# Mutating a nanobody against the minor tail protein

Target, the minor tail protein: MADMKRYDVMVRVEFTWENEYGDERTTWATNIGQYTSNNPDSLPEYVAAHHIKFEPPGGENVRRVLFSEITQYTLNEVD

Starting nanobody, numbered sequentially along its chain: EVQLLESGGGEVQPGGSLRLSCAASGFTVSSYQMSWYRQAPGKQREWVSTISRRGRINYAESVKGRFTISRDNAKNTLYLQMSSLRAEDTAVYYCAALALPPESWKLSLYWGQGTLVTVKP

Predicted structure:
């Protein structure tokens, strides 16, 4: 039975999207924070779903987001 | 509308096997990171496995070597092949997609309704 522990978490998400002209763009967003969990393997998706937002650069008009995924994460237990 | 529908759950003897399916509609399974989670009675939902858009696969330590995640892009379906099942694998299994809602640019996990797996004592 796992106890609650504290983790330093970094999550990086890649977005692939299409602008109003049909051009494909790639944008990354990163969140860094400290989180308490007894199931640290769920933290990367939790952080992505709660703390990462797609923001197009320069306010460019977005036709649609084609893909998103976590491309990198780290988890480090904190004393 | 994004929908995920799990199927394939049931009762099985210890050491047995089941294959879970998650049929997706309203989006393409190859466009997003897809995961399986499970929730045993009285416990919080826990992560089981993830397959990234590029095909990178990760498993929870408790299921490594016994469970295999895969997808069939032609059928728009995610799978979890479970083998060497144990009593502690008894849970409702959920399919999840890490995707953007249509009117929000904040990532969210979209969930199916779940399928029950019971491993008999």
């Amino acid at each position: 039975m796992a106890d609650m522990k504290r983790y330093d978490v970094m999550v990086r998400v890649e977005f692939t999207w299409e602008n109003e002209y049909g051009d494909e763009r790639t944008t990354w967003a990163t969140n860094i924070g400290q989180y308490t969990s007894n199931n640290p393997d769920s933290l990367p998706e939790y952080v992505a779903a709660h703390h990462i937002k797609f923001e197009p650069p320069g306010g460019e008009n977005v036709r649609r987001v084609l893909f998103s995924e976590i491309t990198q994460y780290t988890l480090n237990e904190v004393d | 509308e994004v929908q995920l529908l799990e199927s394939g759950g049931g009762e099985v003897q210890p050491g047995g096997s089941l294959r879970l399916s998650c049929a997706a509609s309203g989006f393409t399974v190859s466009s997003y990171q897809m995961s399986w989670y499970r929730q045993a009675p009285g416990k919080q939902r826990e992560w089981v496995s993830t397959i990234s858009r590029r095909g990178r696969i990760n498993y929870a330590e408790s299921v490594k070597g016994r469970f295999t995640i895969s997808r069939d892009n032609a059928k728009n379906t995610l799978y979890l092949q479970m083998s060497s099942l144990r009593a502690e694998d008894t849970a409702v299994y959920y399919c999840a997609a890490l995707a953007l809602p249509p009117e929000s640019w904040k990532l969210s996990l979209y969930w199916g309704q779940g399928t029950l797996v019971t491993v008999k004592p």

Every structure and binding outcome here was computed, and none was measured.

## Q33T

The CDR1 mutation Q33T made a far poorer predicted binder than the starting design. The binder's Gln33 had hydrogen-bonded to target Glu45 and the backbone of Ile70, while resting against Glu69 and Ile70. The variant could not be placed reliably on the target, perhaps because threonine is too short to bridge these partners.

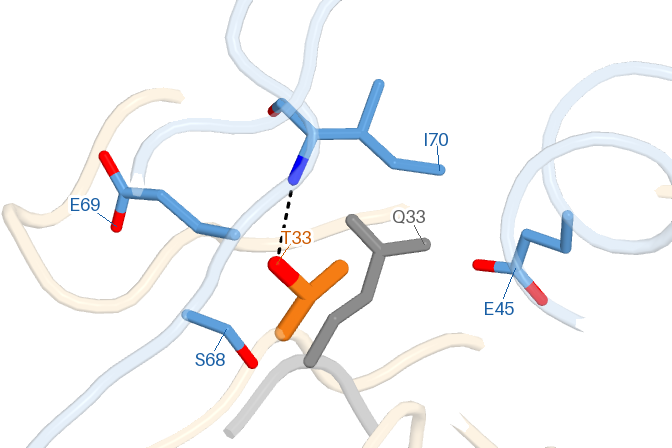
Q33T near target Glu45, Glu69 and Ile70, with the old side chain gray, the new one orange and target residues blue. The close-ups each come from a single predicted structure, whose polar contacts are dashed; only those that persist from model to model count as bonds in the text.

## S30V

S30V left predicted binding about the same, and the starting design remained the current lead. Neither serine nor valine at this CDR1 position made a lasting contact with the target, which probably explains the indifference to a polar or nonpolar side chain.

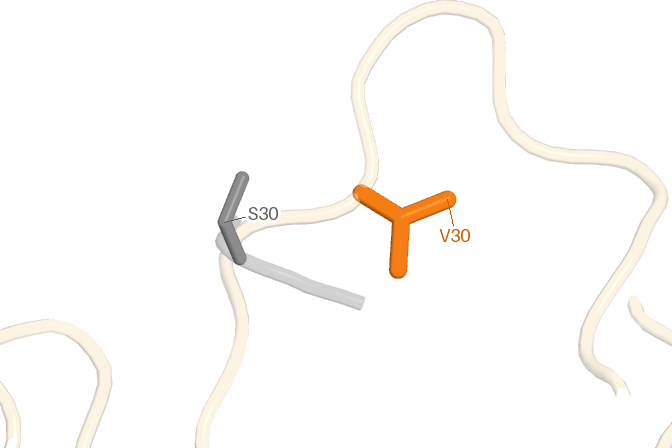
S30V, with the old binder laid onto the new pose and no target residue close enough to draw.

## L107N

L107N, in CDR3, was predicted to be severely damaging. The binder's Leu107 had nestled against target Val13, Phe15 and Ala48, with a backbone hydrogen bond to Ile52. Asparagine gave no dependable binding pose. It is close to leucine in size, but its amide would probably have shed water without finding good partners among those nonpolar side chains.

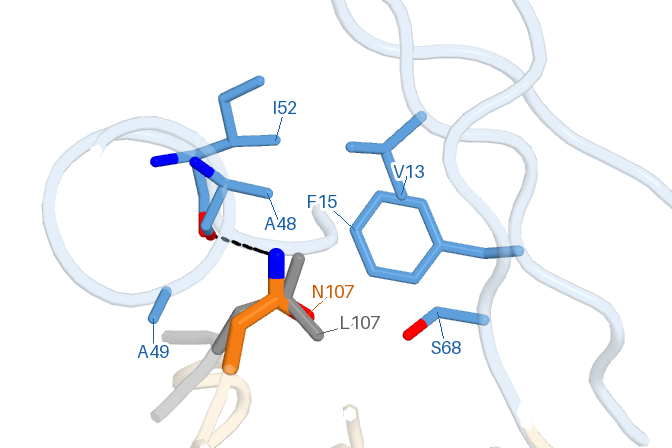
L107N beside target Val13, Phe15, Ala48 and Ile52.

## L100Y and W105F

Together, L100Y and W105F came out far behind in the prediction. In the current lead's CDR3, Leu100 lay against target Phe15 and Val65, while Trp105 touched target Phe54, Pro56 and Val62 and paired backbones with Phe54. The variant's placement was uncertain. Tyrosine may have crowded the leucine's site, but neither mutation could be blamed alone.

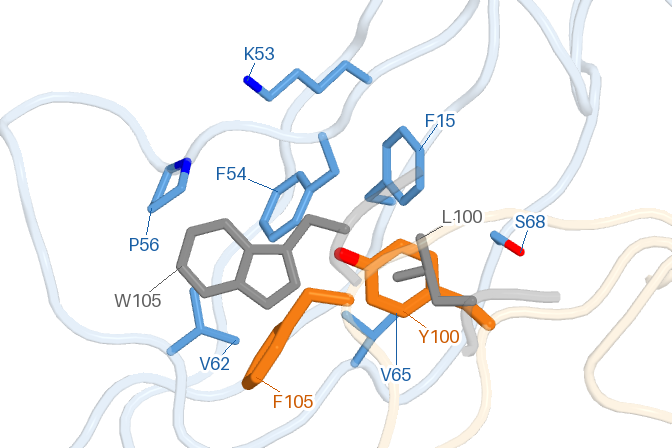
L100Y and W105F with target Phe15, Phe54, Pro56, Val62 and Val65.

## S108K

S108K outperformed the current lead in silico and was carried forward. Both serine and lysine at this CDR3 position only grazed target Ala49, so the contacts did not explain the gain.

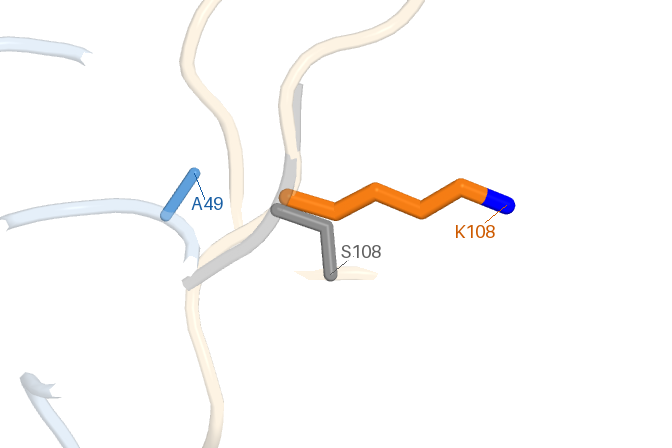
S108K next to target Ala49.

## S35N and W105M

Adding S35N and W105M was predicted to weaken binding greatly. Ser35 in CDR1 had hydrogen-bonded to target Glu45, and the binder's Trp105 had leaned on target Lys53, Phe54 and Val62. No convincing complex emerged. The larger asparagine might have disturbed the hydrogen bonds around Glu45, though its effect was inseparable from that of the methionine.

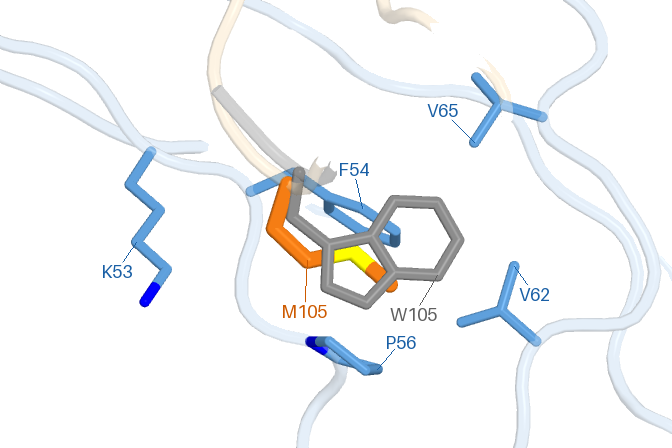
W105M among target Lys53, Phe54, Pro56 and Val62.

## S31N, Q33Y, S35N and L100I

The variant with S31N, Q33Y, S35N and L100I underperformed badly in silico. It replaced two binder residues that hydrogen-bonded to target Glu45, Gln33 and Ser35. It also changed Ser31, which sat against target Phe67, and Leu100, which met target Phe15 and Val65. Disruption around Glu45 was plausible, but the pose was too uncertain to show it.

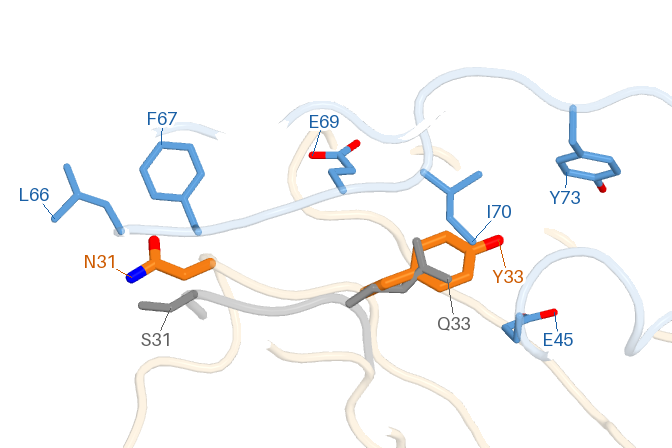
Q33Y and S31N near target Glu45, Phe67 and Ile70.

## V29F and K106Y

V29F with K106Y gave a better predicted binder, and both joined S108K in the current lead. In CDR3, Lys106 had touched target His50 and hydrogen-bonded to its backbone. Tyr106 instead lay against target Lys53, whose long hydrocarbon stem can suit an aromatic ring. Position 29 in CDR1 made no steady contact before or after, although nearby Ser31 gained a hydrogen bond to the backbone of target Leu66. Either mutation, or both, could have supplied the benefit.

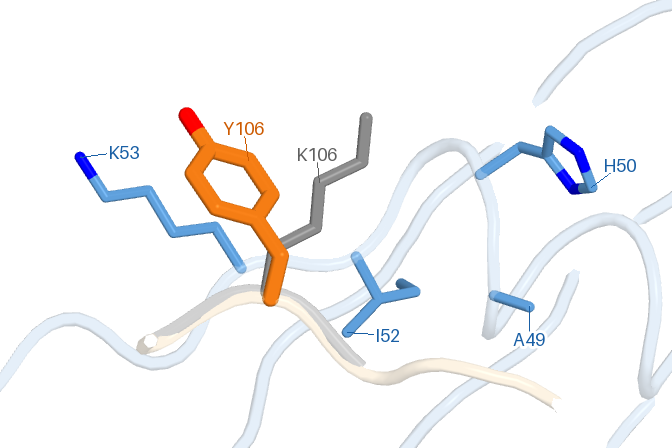
K106Y beside target His50, Ile52 and Lys53.

## W105L

W105L was predicted to be tolerated, with no clear gain, and the current lead stayed unchanged. Leucine kept tryptophan's contact and backbone hydrogen bond with target Phe54, while trading Val62 for Lys53. The binder's Arg53 also gained a salt bridge to target Glu69. The large indole ring therefore appeared dispensable when a smaller hydrophobic residue held the backbone in place.

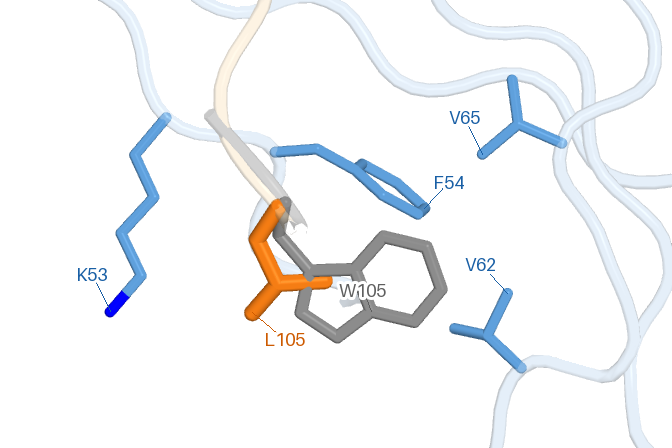
W105L with target Lys53, Phe54 and Val62.

## S31D, S52N, W105L and Y106R

The combination of S31D, S52N, W105L and Y106R fell far behind in the prediction. The binder's Asp31 lost serine's hydrogen bonds to the backbones of target Leu66 and Ser68, and Arg106 only brushed target Lys53, where tyrosine had packed. Binder Tyr32 and Gln33 also let go of target Ser68 and Ile70, respectively. A new hydrogen bond from Asn52 in CDR2 to target Glu69 did not compensate. Because W105L alone had been tolerated, the harm probably involved the other mutations.

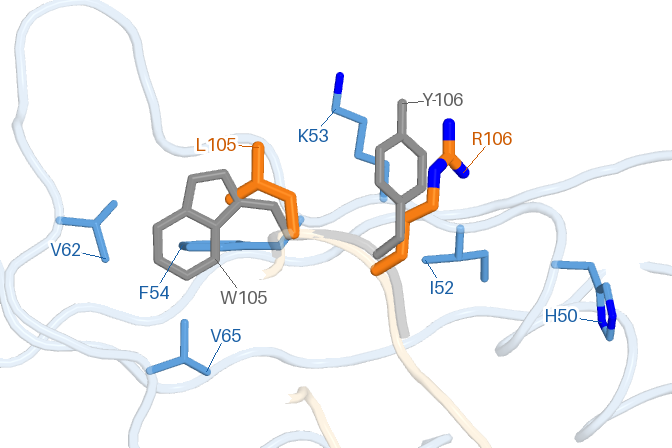
W105L and Y106R near target His50, Ile52, Lys53 and Phe54.

## L107R

L107R produced a much poorer predicted binder. Leucine's fit against target Val13, Phe15 and Ala48 gave way to a complex that could not be modelled with confidence. Burying a long, charged side chain in this hydrophobic patch was likely to be costly.

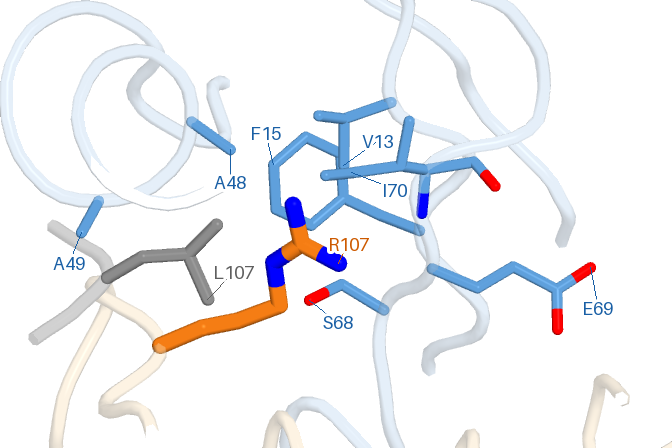
L107R facing target Val13, Phe15 and Ala48.

## T50I, S52N, L98I and L107Y

Combining T50I, S52N, L98I and L107Y was predicted to be highly damaging. In CDR2, Thr50 and Ser52 had only skimmed target Glu45 and Glu69. CDR3 had more to lose: Leu98 covered target Ala48, Ala49 and Ile70, and Leu107 occupied the adjoining patch. Altered branching at 98 or extra bulk at 107 may have spoiled the fit, but no trustworthy pose was available to tell.

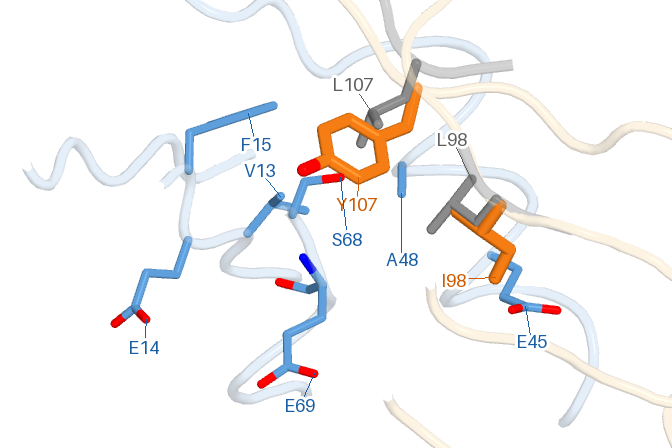
L107Y and L98I, laid onto the earlier design's pose, with target Val13, Phe15 and Ala48.

## Y106L and L109V

With Y106L and L109V, the nanobody underperformed by a wide margin in silico. These CDR3 positions had rested on target Lys53 and Glu45, respectively, and the variant had no well-defined placement. Both replacements were hydrophobic but smaller, suggesting that reach or shape mattered at one or both sites.

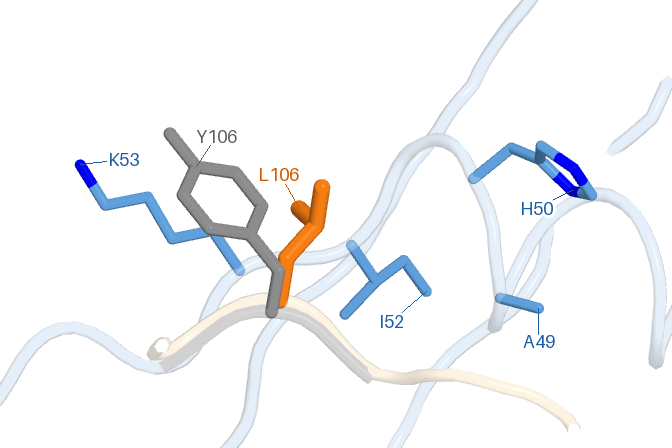
Y106L beside target Ile52 and Lys53.

## R53K

R53K was predicted to weaken binding sharply. At this CDR2 position, lysine kept arginine's contact with target Phe67 and its backbone hydrogen bond to Glu69, but no longer packed against Glu69. Elsewhere, binder Ser31 lost its backbone bond to target Ser68, Tyr32 shifted from target Ser68 to Phe67, and Leu100 left target Phe15. Preserving charge was evidently not enough, though these shifts did not clearly account for so large a loss.

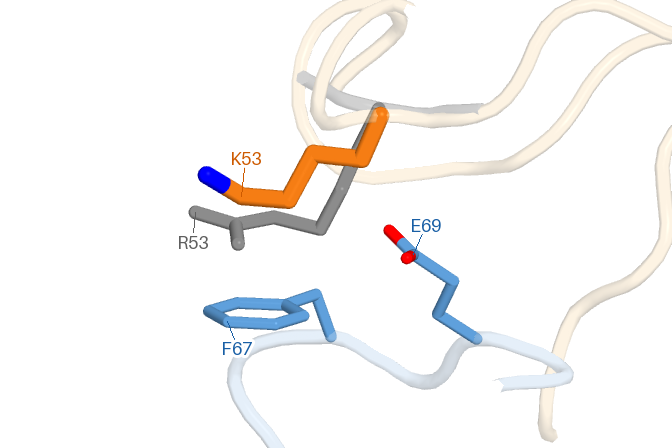
R53K with target Phe67 and Glu69.

## L107S

In the prediction, L107S came out far behind the current lead. No reliable binding pose was found, and the small, polar serine presumably could not cover target Val13, Phe15 and Ala48 as leucine had. Like asparagine and arginine, it pointed to a need for nonpolar packing here.

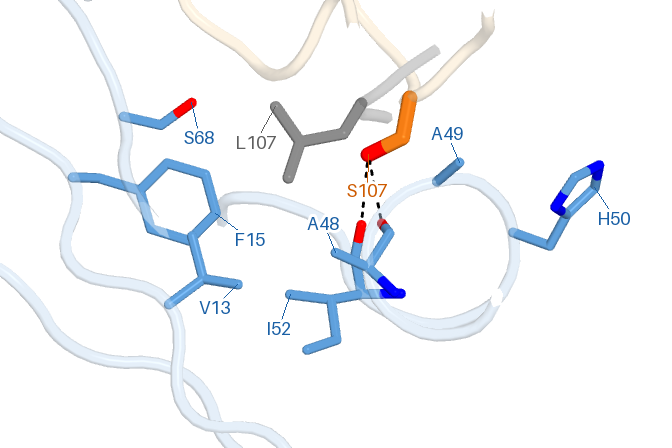
L107S near target Val13, Phe15 and Ala48.

## S31T

S31T was a poorer predicted binder. Threonine still touched target Phe67, but lost serine's hydrogen bonds to the backbones of Leu66 and Ser68. Gains elsewhere, including a salt bridge from binder Arg56 to target Glu69, did not make up the difference. The extra methyl group may have hindered a close approach to the target strand.

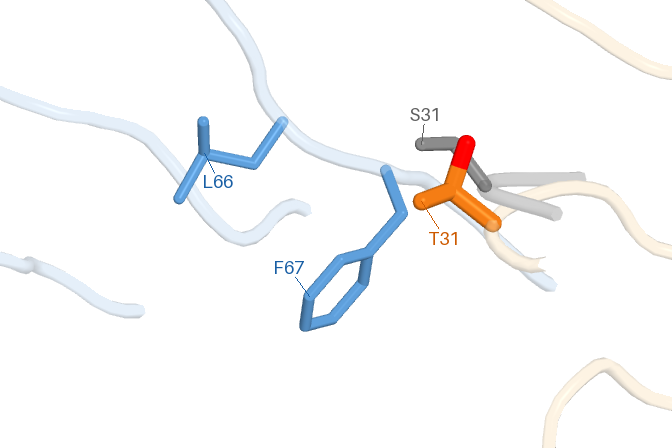
S31T against target Leu66 and Phe67.

## S52T, R53N, P101D and W105L

The set S52T, R53N, P101D and W105L came out ahead in the prediction and became the current lead. The binder's Thr52 packed against target Glu69, which serine had hardly reached, while Asn53 kept target Phe67 but gave up Glu69. Leu105 again paired backbones with target Phe54, and CDR3 position 101 remained without a stable contact.

Elsewhere, binder Arg54 gained a hydrogen bond to target Thr16, Tyr106 reached target Ile52, and Leu100 moved from target Phe15 to Phe54. No single mutation could be credited, but arginine at 53 was replaceable in this setting.

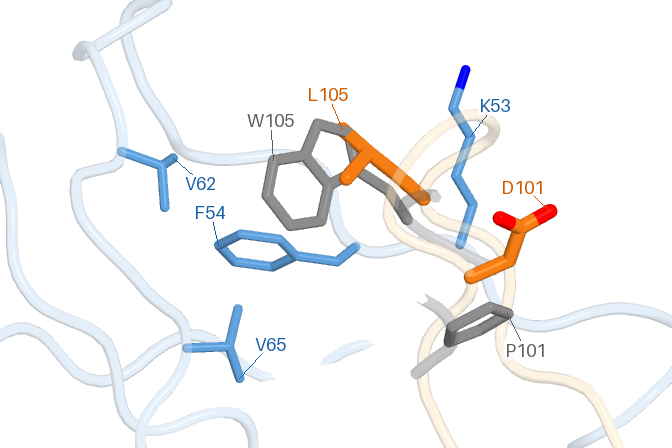
W105L and P101D, with target Lys53, Phe54, Val62 and Val65.

## V29F, S52T, R53N, P101D, W105L, K106Y and S108K together

The best design carried these seven mutations and was a far better predicted binder than the start, with a confidently modelled interface.

Final sequence: EVQLLESGGGEVQPGGSLRLSCAASGFTFSSYQMSWYRQAPGKQREWVSTITNRGRINYAESVKGRFTISRDNAKNTLYLQMSSLRAEDTAVYYCAALALDPESLYLKLYWGQGTLVTVKP

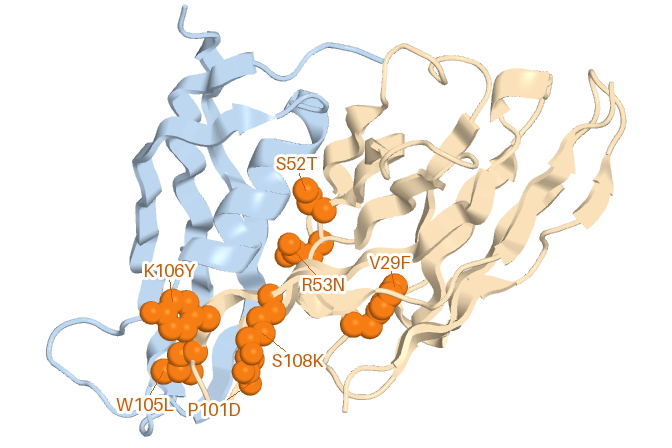
The whole final complex, with the target pale blue, the binder pale orange and side chains that differ from the start as orange spheres.

## What this target wants from a binder

The predictions favored hydrophobic packing from CDR3, most clearly Leu107 on target Val13, Phe15 and Ala48. Leucines at binder positions 98, 100 and 109 extended that surface, although they were changed only in combinations. Position 105 accepted tryptophan or leucine with its backbone bonded to target Phe54, and the best design placed Tyr106 against target Ile52 and Lys53.

On the polar side, the favored binder kept a small Ser31 beside the target's Leu66 to Ser68 strand, and Gln33, Ser35 and framework Tyr37 hydrogen-bonded to target Glu45. Its Arg54 and Arg56 formed salt bridges with target Glu14 and Glu69, while framework Trp47 covered target Asp41 and Ser42.

The predictions argued against polar or charged residues at binder position 107, threonine at 31 or 33, and lysine at 53, however conservative some of those mutations looked.